Interviewer: The target is the DNA helicase DnaB-like N-terminal domain-containing protein from Erwiniaceae.

Target sequence: MKKIIVPVSTDAMSRLDLERTIEGDLIEAILDSESFDEMCHRGIFERLNGALDINIDDYEDERITEAANLRVAREIISLEAEGLGEDNNIVQLLTMVDKAIEYDTGVFFFF

Starting minibinder: MSDEEAARLLREWIERNLRKGPVYARLIQRGGKYYIRAESEEGEVEFFEFKSKKEFRAIFQRLLAKYGIKPQSSR

Predicted starting complex, target first:
């Protein structure tokens, strides 16, 4: 099961790192294999990896934290999301990045 | 053990175990150390420790390209 997660507060993010999350700590998106493959095919993770020097893939967990990095991510994702519907996972990812910026937390990739 | 020796042992392990089916892997960073967890189709698990993050990533990408290693999460 592949997940994208945004903690709703810095306390929630700390609890996530300790594996002590409580109800309401996390905004979660579950990705099925078809959705994950489509996102990979569009190159969104490759673009994020290159821009932020990180490794979003299904061989390890990854995260985007800190406001400057989240804003870089937002810019990349917003361009890719142009013309896509609200149900598309890239549009969903953009919403989650906006939430992470709002909460001053991060976007976590558990793939 | 050097990262070159760890890479050699991992490659040999992969070559032996590919005869039995797919090989699965996960990359782990813990306590300032870098591990590749390798698992055979038969469920044999072995960890290979690397000291350099750069070598860890480069070695894995090369082995992935050559042998077609699957993600552990695909199991």
């Amino acid at each position: 099961m592949k997940k994208i997660i945004v903690p709703v507060s810095t306390d929630a993010m700390s609890r996530l790192d300790l594996e002590r999350t409580i109800e309401g700590d996390l905004i979660e998106a579950i990705l099925d294999s078809e959705s994950f493959d489509e996102m990979c095919h569009r190159g969104i993770f490759e673009r994020l990896n290159g821009a932020l020097d990180i490794n979003i893939d299904d061989y390890e967990d990854e995260r985007i934290t800190e406001a400057a990095n989240l804003r870089v991510a937002r810019e990349i994702i917003s361009l890719e999301a142009e013309g896509l519907g609200e149900d598309n996972n890239i549009v969903q990812l953009l919403t989650m990045v906006d939430k992470a910026i709002e909460y001053d937390t991060g976007v976590f990739f558990f793939f | 053990m050097s990262d070159e020796e760890a890479a050699r042992l991992l490659r040999e392990w992969i070559e032996r175990n590919l005869r039995k089916g797919p090989v699965y892997a996960r990359l782990i960073q813990r306590g300032g150390k870098y591990y590749i967890r390798a698992e055979s189709e038969e469920g044999e698990v072995e960890f290979f420790e690397f000291k350099s993050k750069k070598e860890f990533r480069a070695i894995f990408q090369r082995l992935l390209a050559k042998y077609g290693i699957k993600p552990q999460s695909s199991r």

Designer: The structures and effects on binding are a prediction model's presumably sensible estimates, not measurements.

Interviewer: What happens on swapping the binder's phenylalanine 56 to arginine?

Designer: Predicted affinity falls, so the start remains the best design so far. Neither side chain at this helix 2 position steadily touches the target, but the binder shifts. Its Leu27 and Gln29 gain hydrogen bonds to the target, while Phe60 and Leu64 lose their packing against target Tyr59, and Arg26 against target Glu60. The lost packing may outweigh the gains.

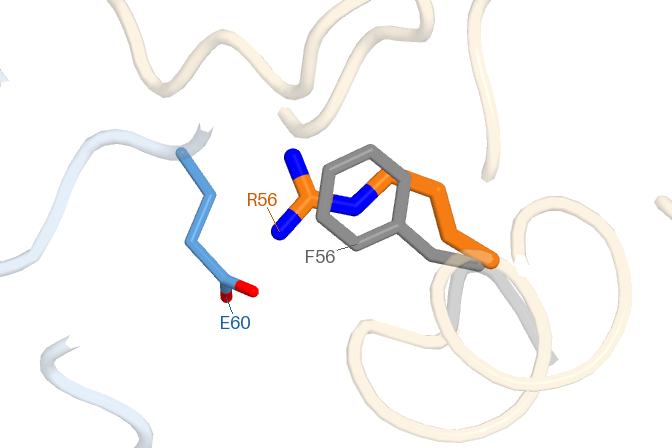
Phenylalanine 56 to arginine near target Glu60, overlaid on the new pose, with the old side chain gray, the new orange and the target blue. Dashes in these pictures mark polar contacts in a single prediction; the text follows the consensus of the predictions, so the two can differ.

Interviewer: What about glutamine 29 to methionine, arginine 57 to tyrosine and proline 71 to leucine?

Designer: Predicted affinity falls sharply, and the binder has no reliable placement. Its Arg57, on helix 2, normally rests against target Asn55 and forms a salt bridge with Glu60, while its Pro71 meets target Asp58 and Tyr59. Either loss could matter.

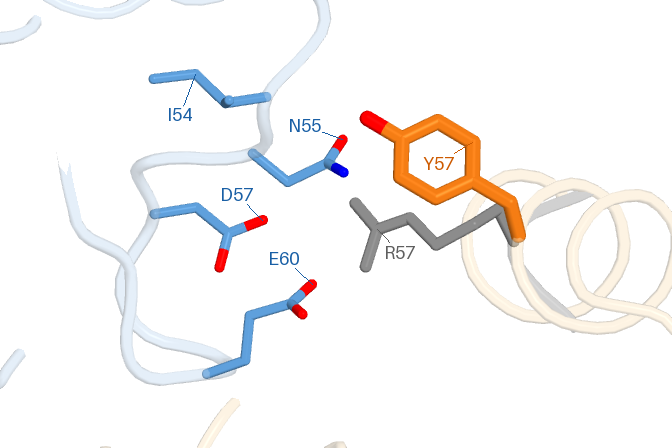
Arginine 57 to tyrosine, overlaid on the earlier pose near target Asn55, Asp57 and Glu60.

Interviewer: And alanine 25 to valine, arginine 57 to glutamine and lysine 70 to arginine?

Designer: There is a large fall in predicted affinity, with no dependable pose. Binder Ala25 and Lys70 only graze target Tyr59, so the missing charge at 57 is a suspect, though it isn't isolated.

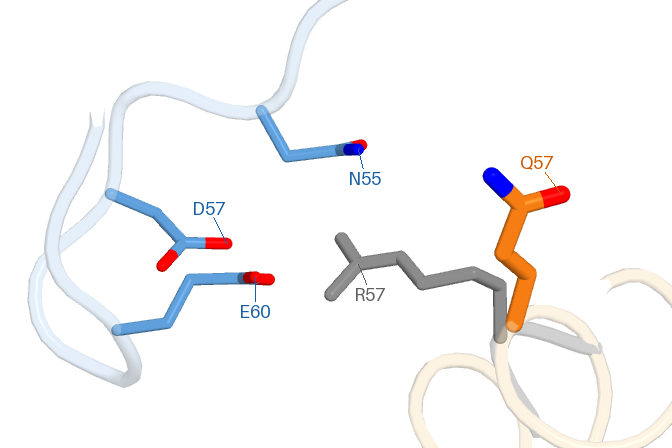
Arginine 57 to glutamine, overlaid on the earlier pose near target Asn55, Asp57 and Glu60.

Interviewer: How about arginine 26 to lysine, leucine 27 to valine and serine 73 to isoleucine?

Designer: Predicted affinity falls steeply, leaving the placement uncertain. In the starting binder, Arg26 on strand 1 pairs with target Asp61, Leu27 bonds backbone to backbone with target Tyr59, and Ser73 hydrogen-bonds to the target's Phe111 backbone. Shorter side chains on the strand or the lost hydroxyl could be responsible.

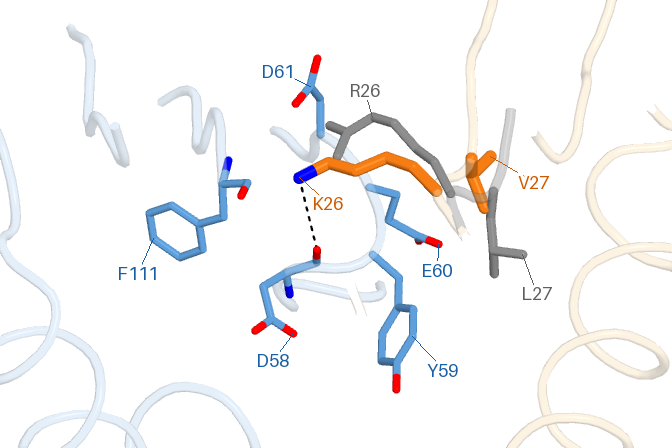
Arginine 26 to lysine and leucine 27 to valine, beside target Tyr59, Glu60 and Asp61.

Interviewer: What does arginine 57 to phenylalanine do alone?

Designer: Predicted affinity falls a long way, and no convincing complex emerges. An aromatic ring can pack but cannot form a salt bridge with target Glu60, suggesting that bulk is no substitute for charge.

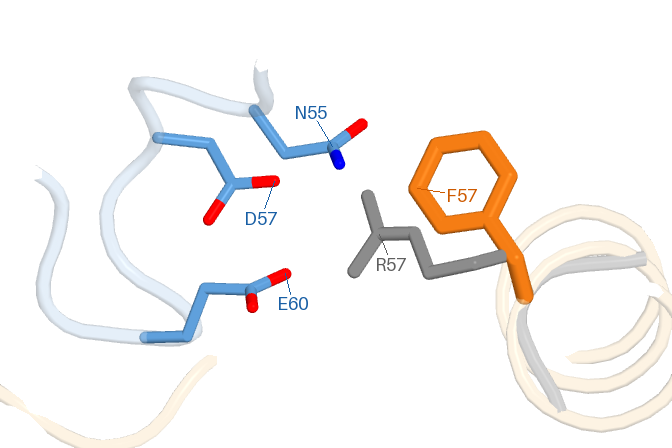
Arginine 57 to phenylalanine, overlaid on the earlier pose near target Asn55, Asp57 and Glu60.

Interviewer: And arginine 26 to aspartate, arginine 57 to leucine and leucine 64 to isoleucine?

Designer: This design's predicted affinity falls heavily, its pose unresolved. It removes the partners of target Glu60 and Asp61, adds a probably repulsive negative charge, and reshapes a side chain touching target Tyr59.

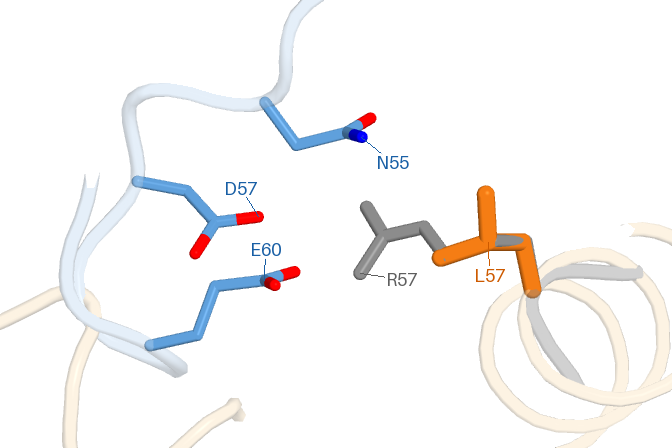
Arginine 57 to leucine, overlaid on the earlier pose near target Asn55, Asp57 and Glu60.

Interviewer: What of alanine 25 to valine, alanine 38 to valine and phenylalanine 47 to glutamate?

Designer: Predicted affinity falls sharply, with no trustworthy placement. These strand positions have little or no contact with the target, so contacts don't explain it. The binder's own fold may be disturbed.

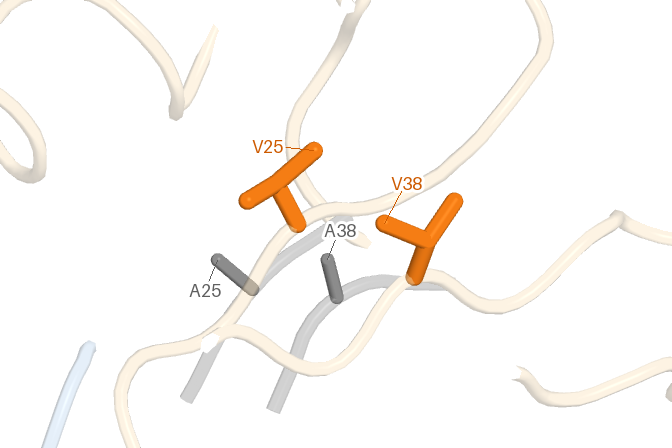
Alanine 25 to valine and alanine 38 to valine, overlaid on the earlier pose.

Interviewer: How does arginine 57 to histidine fare?

Designer: The fall in predicted affinity is large, and the pose is uncertain. Histidine is shorter and mostly uncharged at neutral pH, so it probably cannot maintain the bridge to target Glu60.

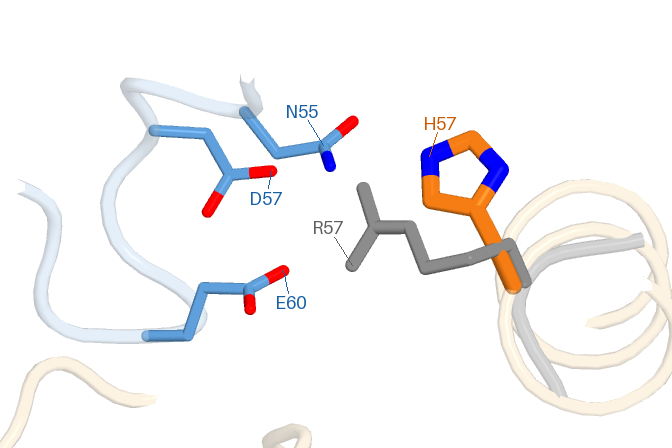
Arginine 57 to histidine, overlaid on the earlier pose near target Asn55, Asp57 and Glu60.

Interviewer: And arginine 26 to glutamine?

Designer: Predicted affinity falls. Arginine lies against target Tyr59 and Glu60 and bridges to Asp61, whereas neutral glutamine only brushes Tyr59. Both packing and charge pairing are lost.

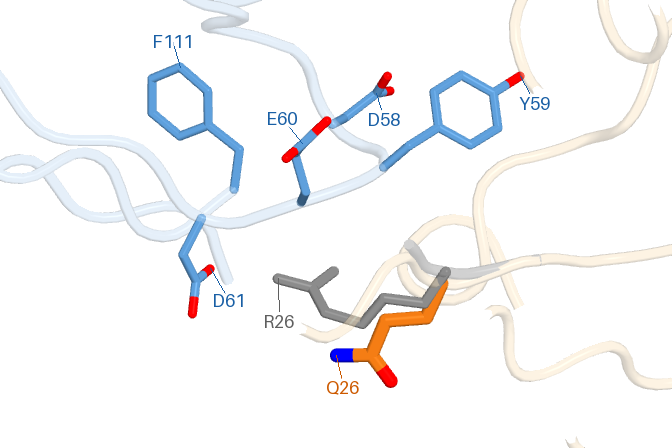
Arginine 26 to glutamine, beside target Tyr59, Glu60 and Asp61.

Interviewer: What about arginine 26 to asparagine?

Designer: Here predicted affinity falls far below the start. Asparagine also keeps just a faint touch on target Tyr59. Its shorter reach may be why it fares worse than glutamine, though the contacts don't distinguish them.

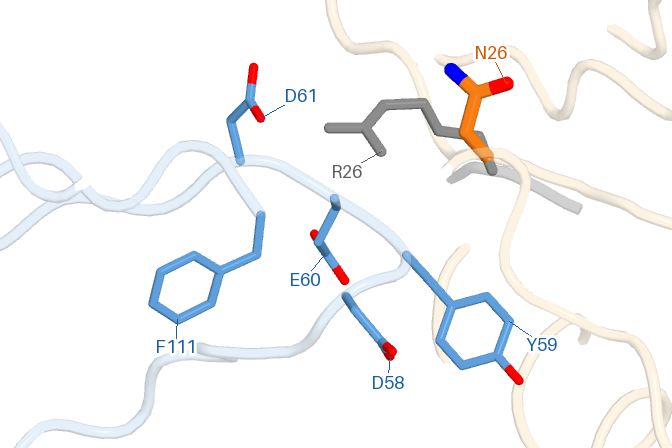
Arginine 26 to asparagine, beside target Tyr59, Glu60 and Asp61.

Interviewer: Suppose a design combines leucine 27 to phenylalanine, arginine 57 to glutamine and isoleucine 69 to serine?

Designer: Its predicted affinity falls steeply, without a settled pose. Binder Leu27 and Ile69 hydrogen-bond to target Tyr59 through their backbones, which new side chains might displace, but losing Arg57 could be enough.

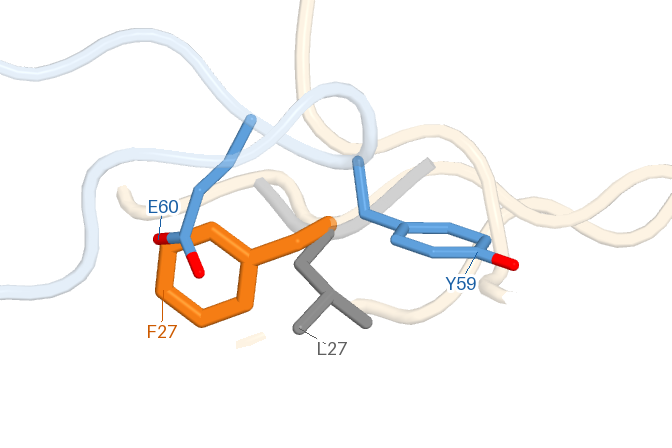
Leucine 27 to phenylalanine, overlaid on the earlier pose near target Tyr59 and Glu60.

Interviewer: And arginine 57 to leucine by itself?

Designer: Predicted affinity falls greatly, and the binder cannot be placed reliably. Leucine offers no charge to target Glu60, and this swap evidently does harm without its earlier companions.

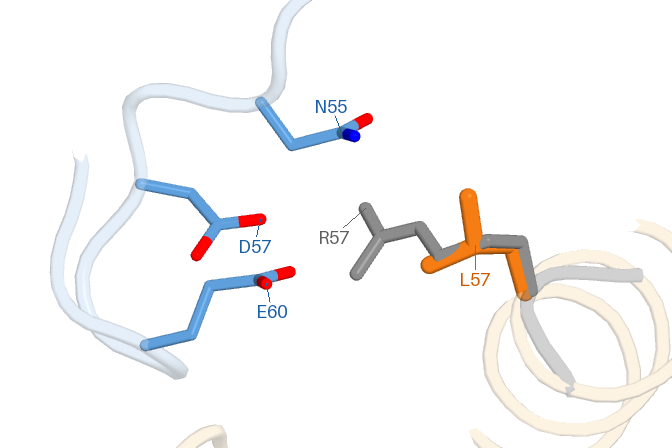
Arginine 57 to leucine, overlaid on the earlier pose near target Asn55, Asp57 and Glu60.

Interviewer: What comes of arginine 19 to glycine, arginine 57 to tyrosine and proline 71 to arginine?

Designer: A large fall in predicted affinity, with no clear pose. The binder loses its bridge to target Glu60 and the proline that meets target Asp58 and Tyr59. Its Arg19 has no steady target contact, though glycine could loosen helix 1.

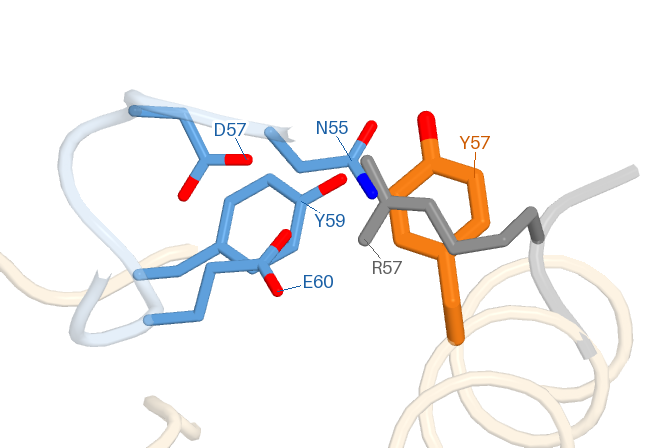
Arginine 57 to tyrosine, beside target Asn55, Asp57, Tyr59 and Glu60.

Interviewer: And alanine 25 to phenylalanine, arginine 26 to glutamate and glutamine 29 to tyrosine?

Designer: Predicted affinity falls sharply, and the placement is doubtful. Glutamate probably repels target Asp61, while bulky rings at lightly touching positions might crowd the binder's strand 1. No swap has been kept so far.

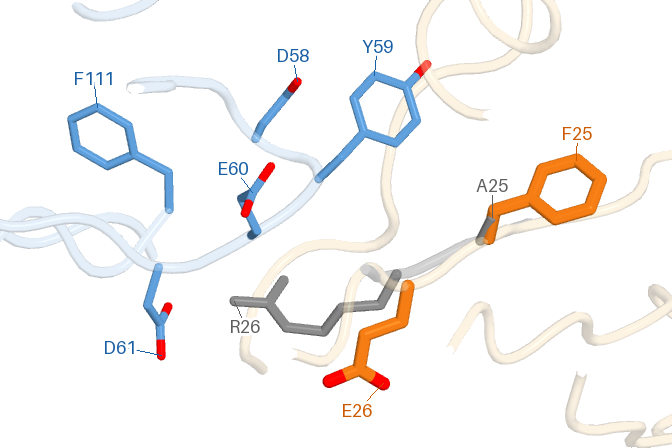
Arginine 26 to glutamate and alanine 25 to phenylalanine, overlaid on the earlier pose near target Tyr59, Glu60 and Asp61.

Interviewer: What does glutamine 61 to leucine do?

Designer: Predicted affinity rises, making this the best design so far. Neither residue steadily touches the target, so contacts don't explain the gain. Leucine may stabilize the binder's helix 2.

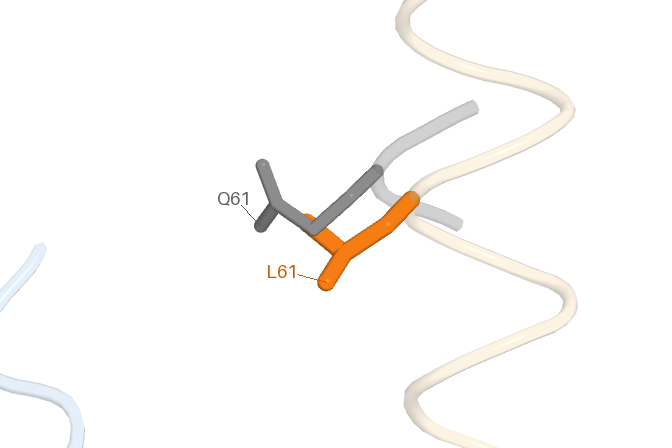
Glutamine 61 to leucine, with no target residue close enough to draw.

Interviewer: On that design, what about lysine 51 to serine, phenylalanine 56 to arginine and glutamine 72 to proline?

Designer: Predicted affinity rises, and these swaps join Leu61 in the best design so far. None of the old residues steadily touches the target. Now Arg56 forms a salt bridge with target Glu60 and Pro72 grazes target Asp58, while Ser51 has no steady contact.

The binder also shifts. Its Leu27 and Gly31 gain backbone hydrogen bonds with target Asp61 and Asp17 respectively, and its Arg30 meets target Glu19. Its Arg26 loses packing against target Tyr59 and Glu60, and its Arg57 a hydrogen bond to target Asn55. Since Arg56 alone lowers the start's predicted affinity, any benefit from it seems to depend on the other swaps.

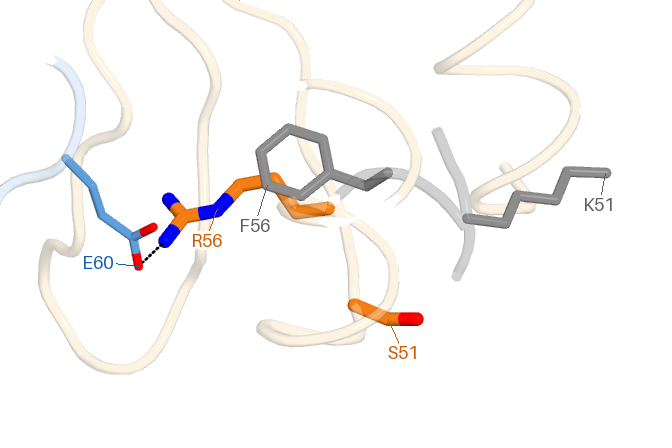
Phenylalanine 56 to arginine and lysine 51 to serine, with target Glu60.

Interviewer: From there, how about isoleucine 28 to valine, arginine 57 to asparagine and proline 72 to isoleucine?

Designer: Predicted affinity falls heavily, with no reliable pose, so these are dropped. Binder Ile28 and Pro72 touch the target only lightly, whereas Arg57 by now bridges to target Asp57 and Glu60, making its loss the likeliest cause.

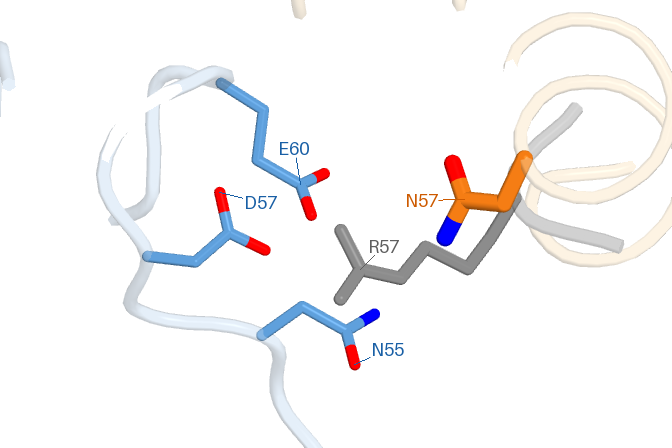
Arginine 57 to asparagine, beside target Asn55, Asp57 and Glu60.

Interviewer: And arginine 26 to leucine, phenylalanine 60 to methionine and arginine 75 to methionine?

Designer: Against the best design so far, predicted affinity falls steeply and the pose becomes uncertain. Both arginines normally pair with target Asp61, Arg75 also lies against target Met1 and Phe110, and Phe60 meets target Tyr59. The swaps' effects cannot be separated.

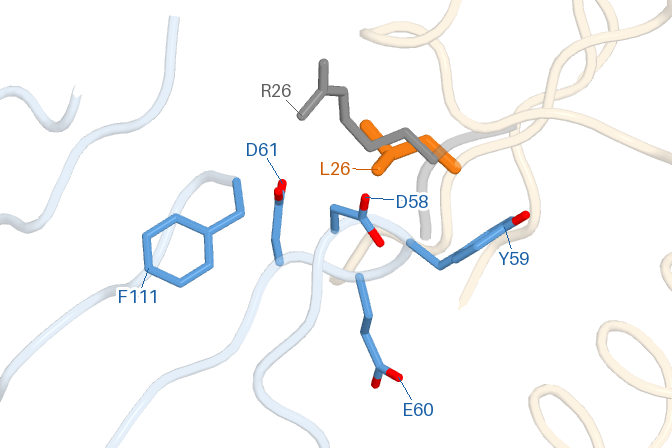
Arginine 26 to leucine, beside target Tyr59, Glu60 and Asp61.

Interviewer: Which design is best overall?

Designer: The one carrying lysine 51 to serine, phenylalanine 56 to arginine, glutamine 61 to leucine and glutamine 72 to proline. Its predicted affinity is far above the start's, and its interface is modelled with confidence.

Final sequence: MSDEEAARLLREWIERNLRKGPVYARLIQRGGKYYIRAESEEGEVEFFEFSSKKERRAIFLRLLAKYGIKPPSSR

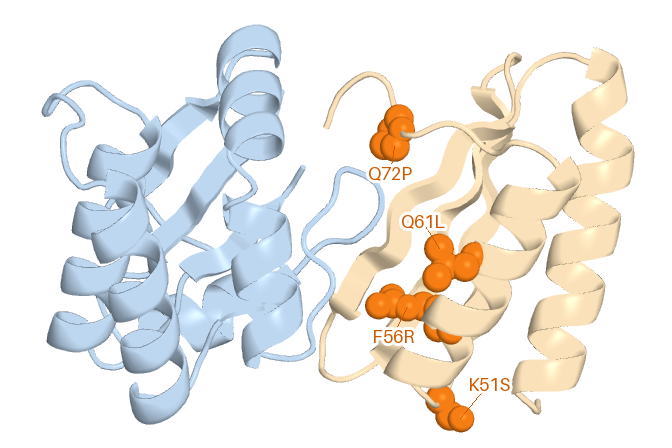
The final complex, with the target pale blue, the binder pale orange and the changed side chains as orange spheres.

Interviewer: What does this target want from a binder?

Designer: The predictions favor long, positive side chains facing its acidic surface, above all binder Arg57 against target Asp57 and Glu60, and binder Arg26 against target Asp61. The binder's Arg30, Lys53, Lys54, Arg56 and Arg75 add salt bridges to target Glu19, Glu62, Asp53, Glu60 and Asp61 respectively.

They also favor backbone pairing through binder Leu27 and Gly31, and nonpolar packing around target Tyr59 from binder Phe60, Leu64 and Pro71. Leucine at binder position 61 appears to help indirectly. They argue against neutral replacements for Arg57, neutral or acidic ones for Arg26, and shifts that pull Phe60 and Leu64 off the target's Tyr59.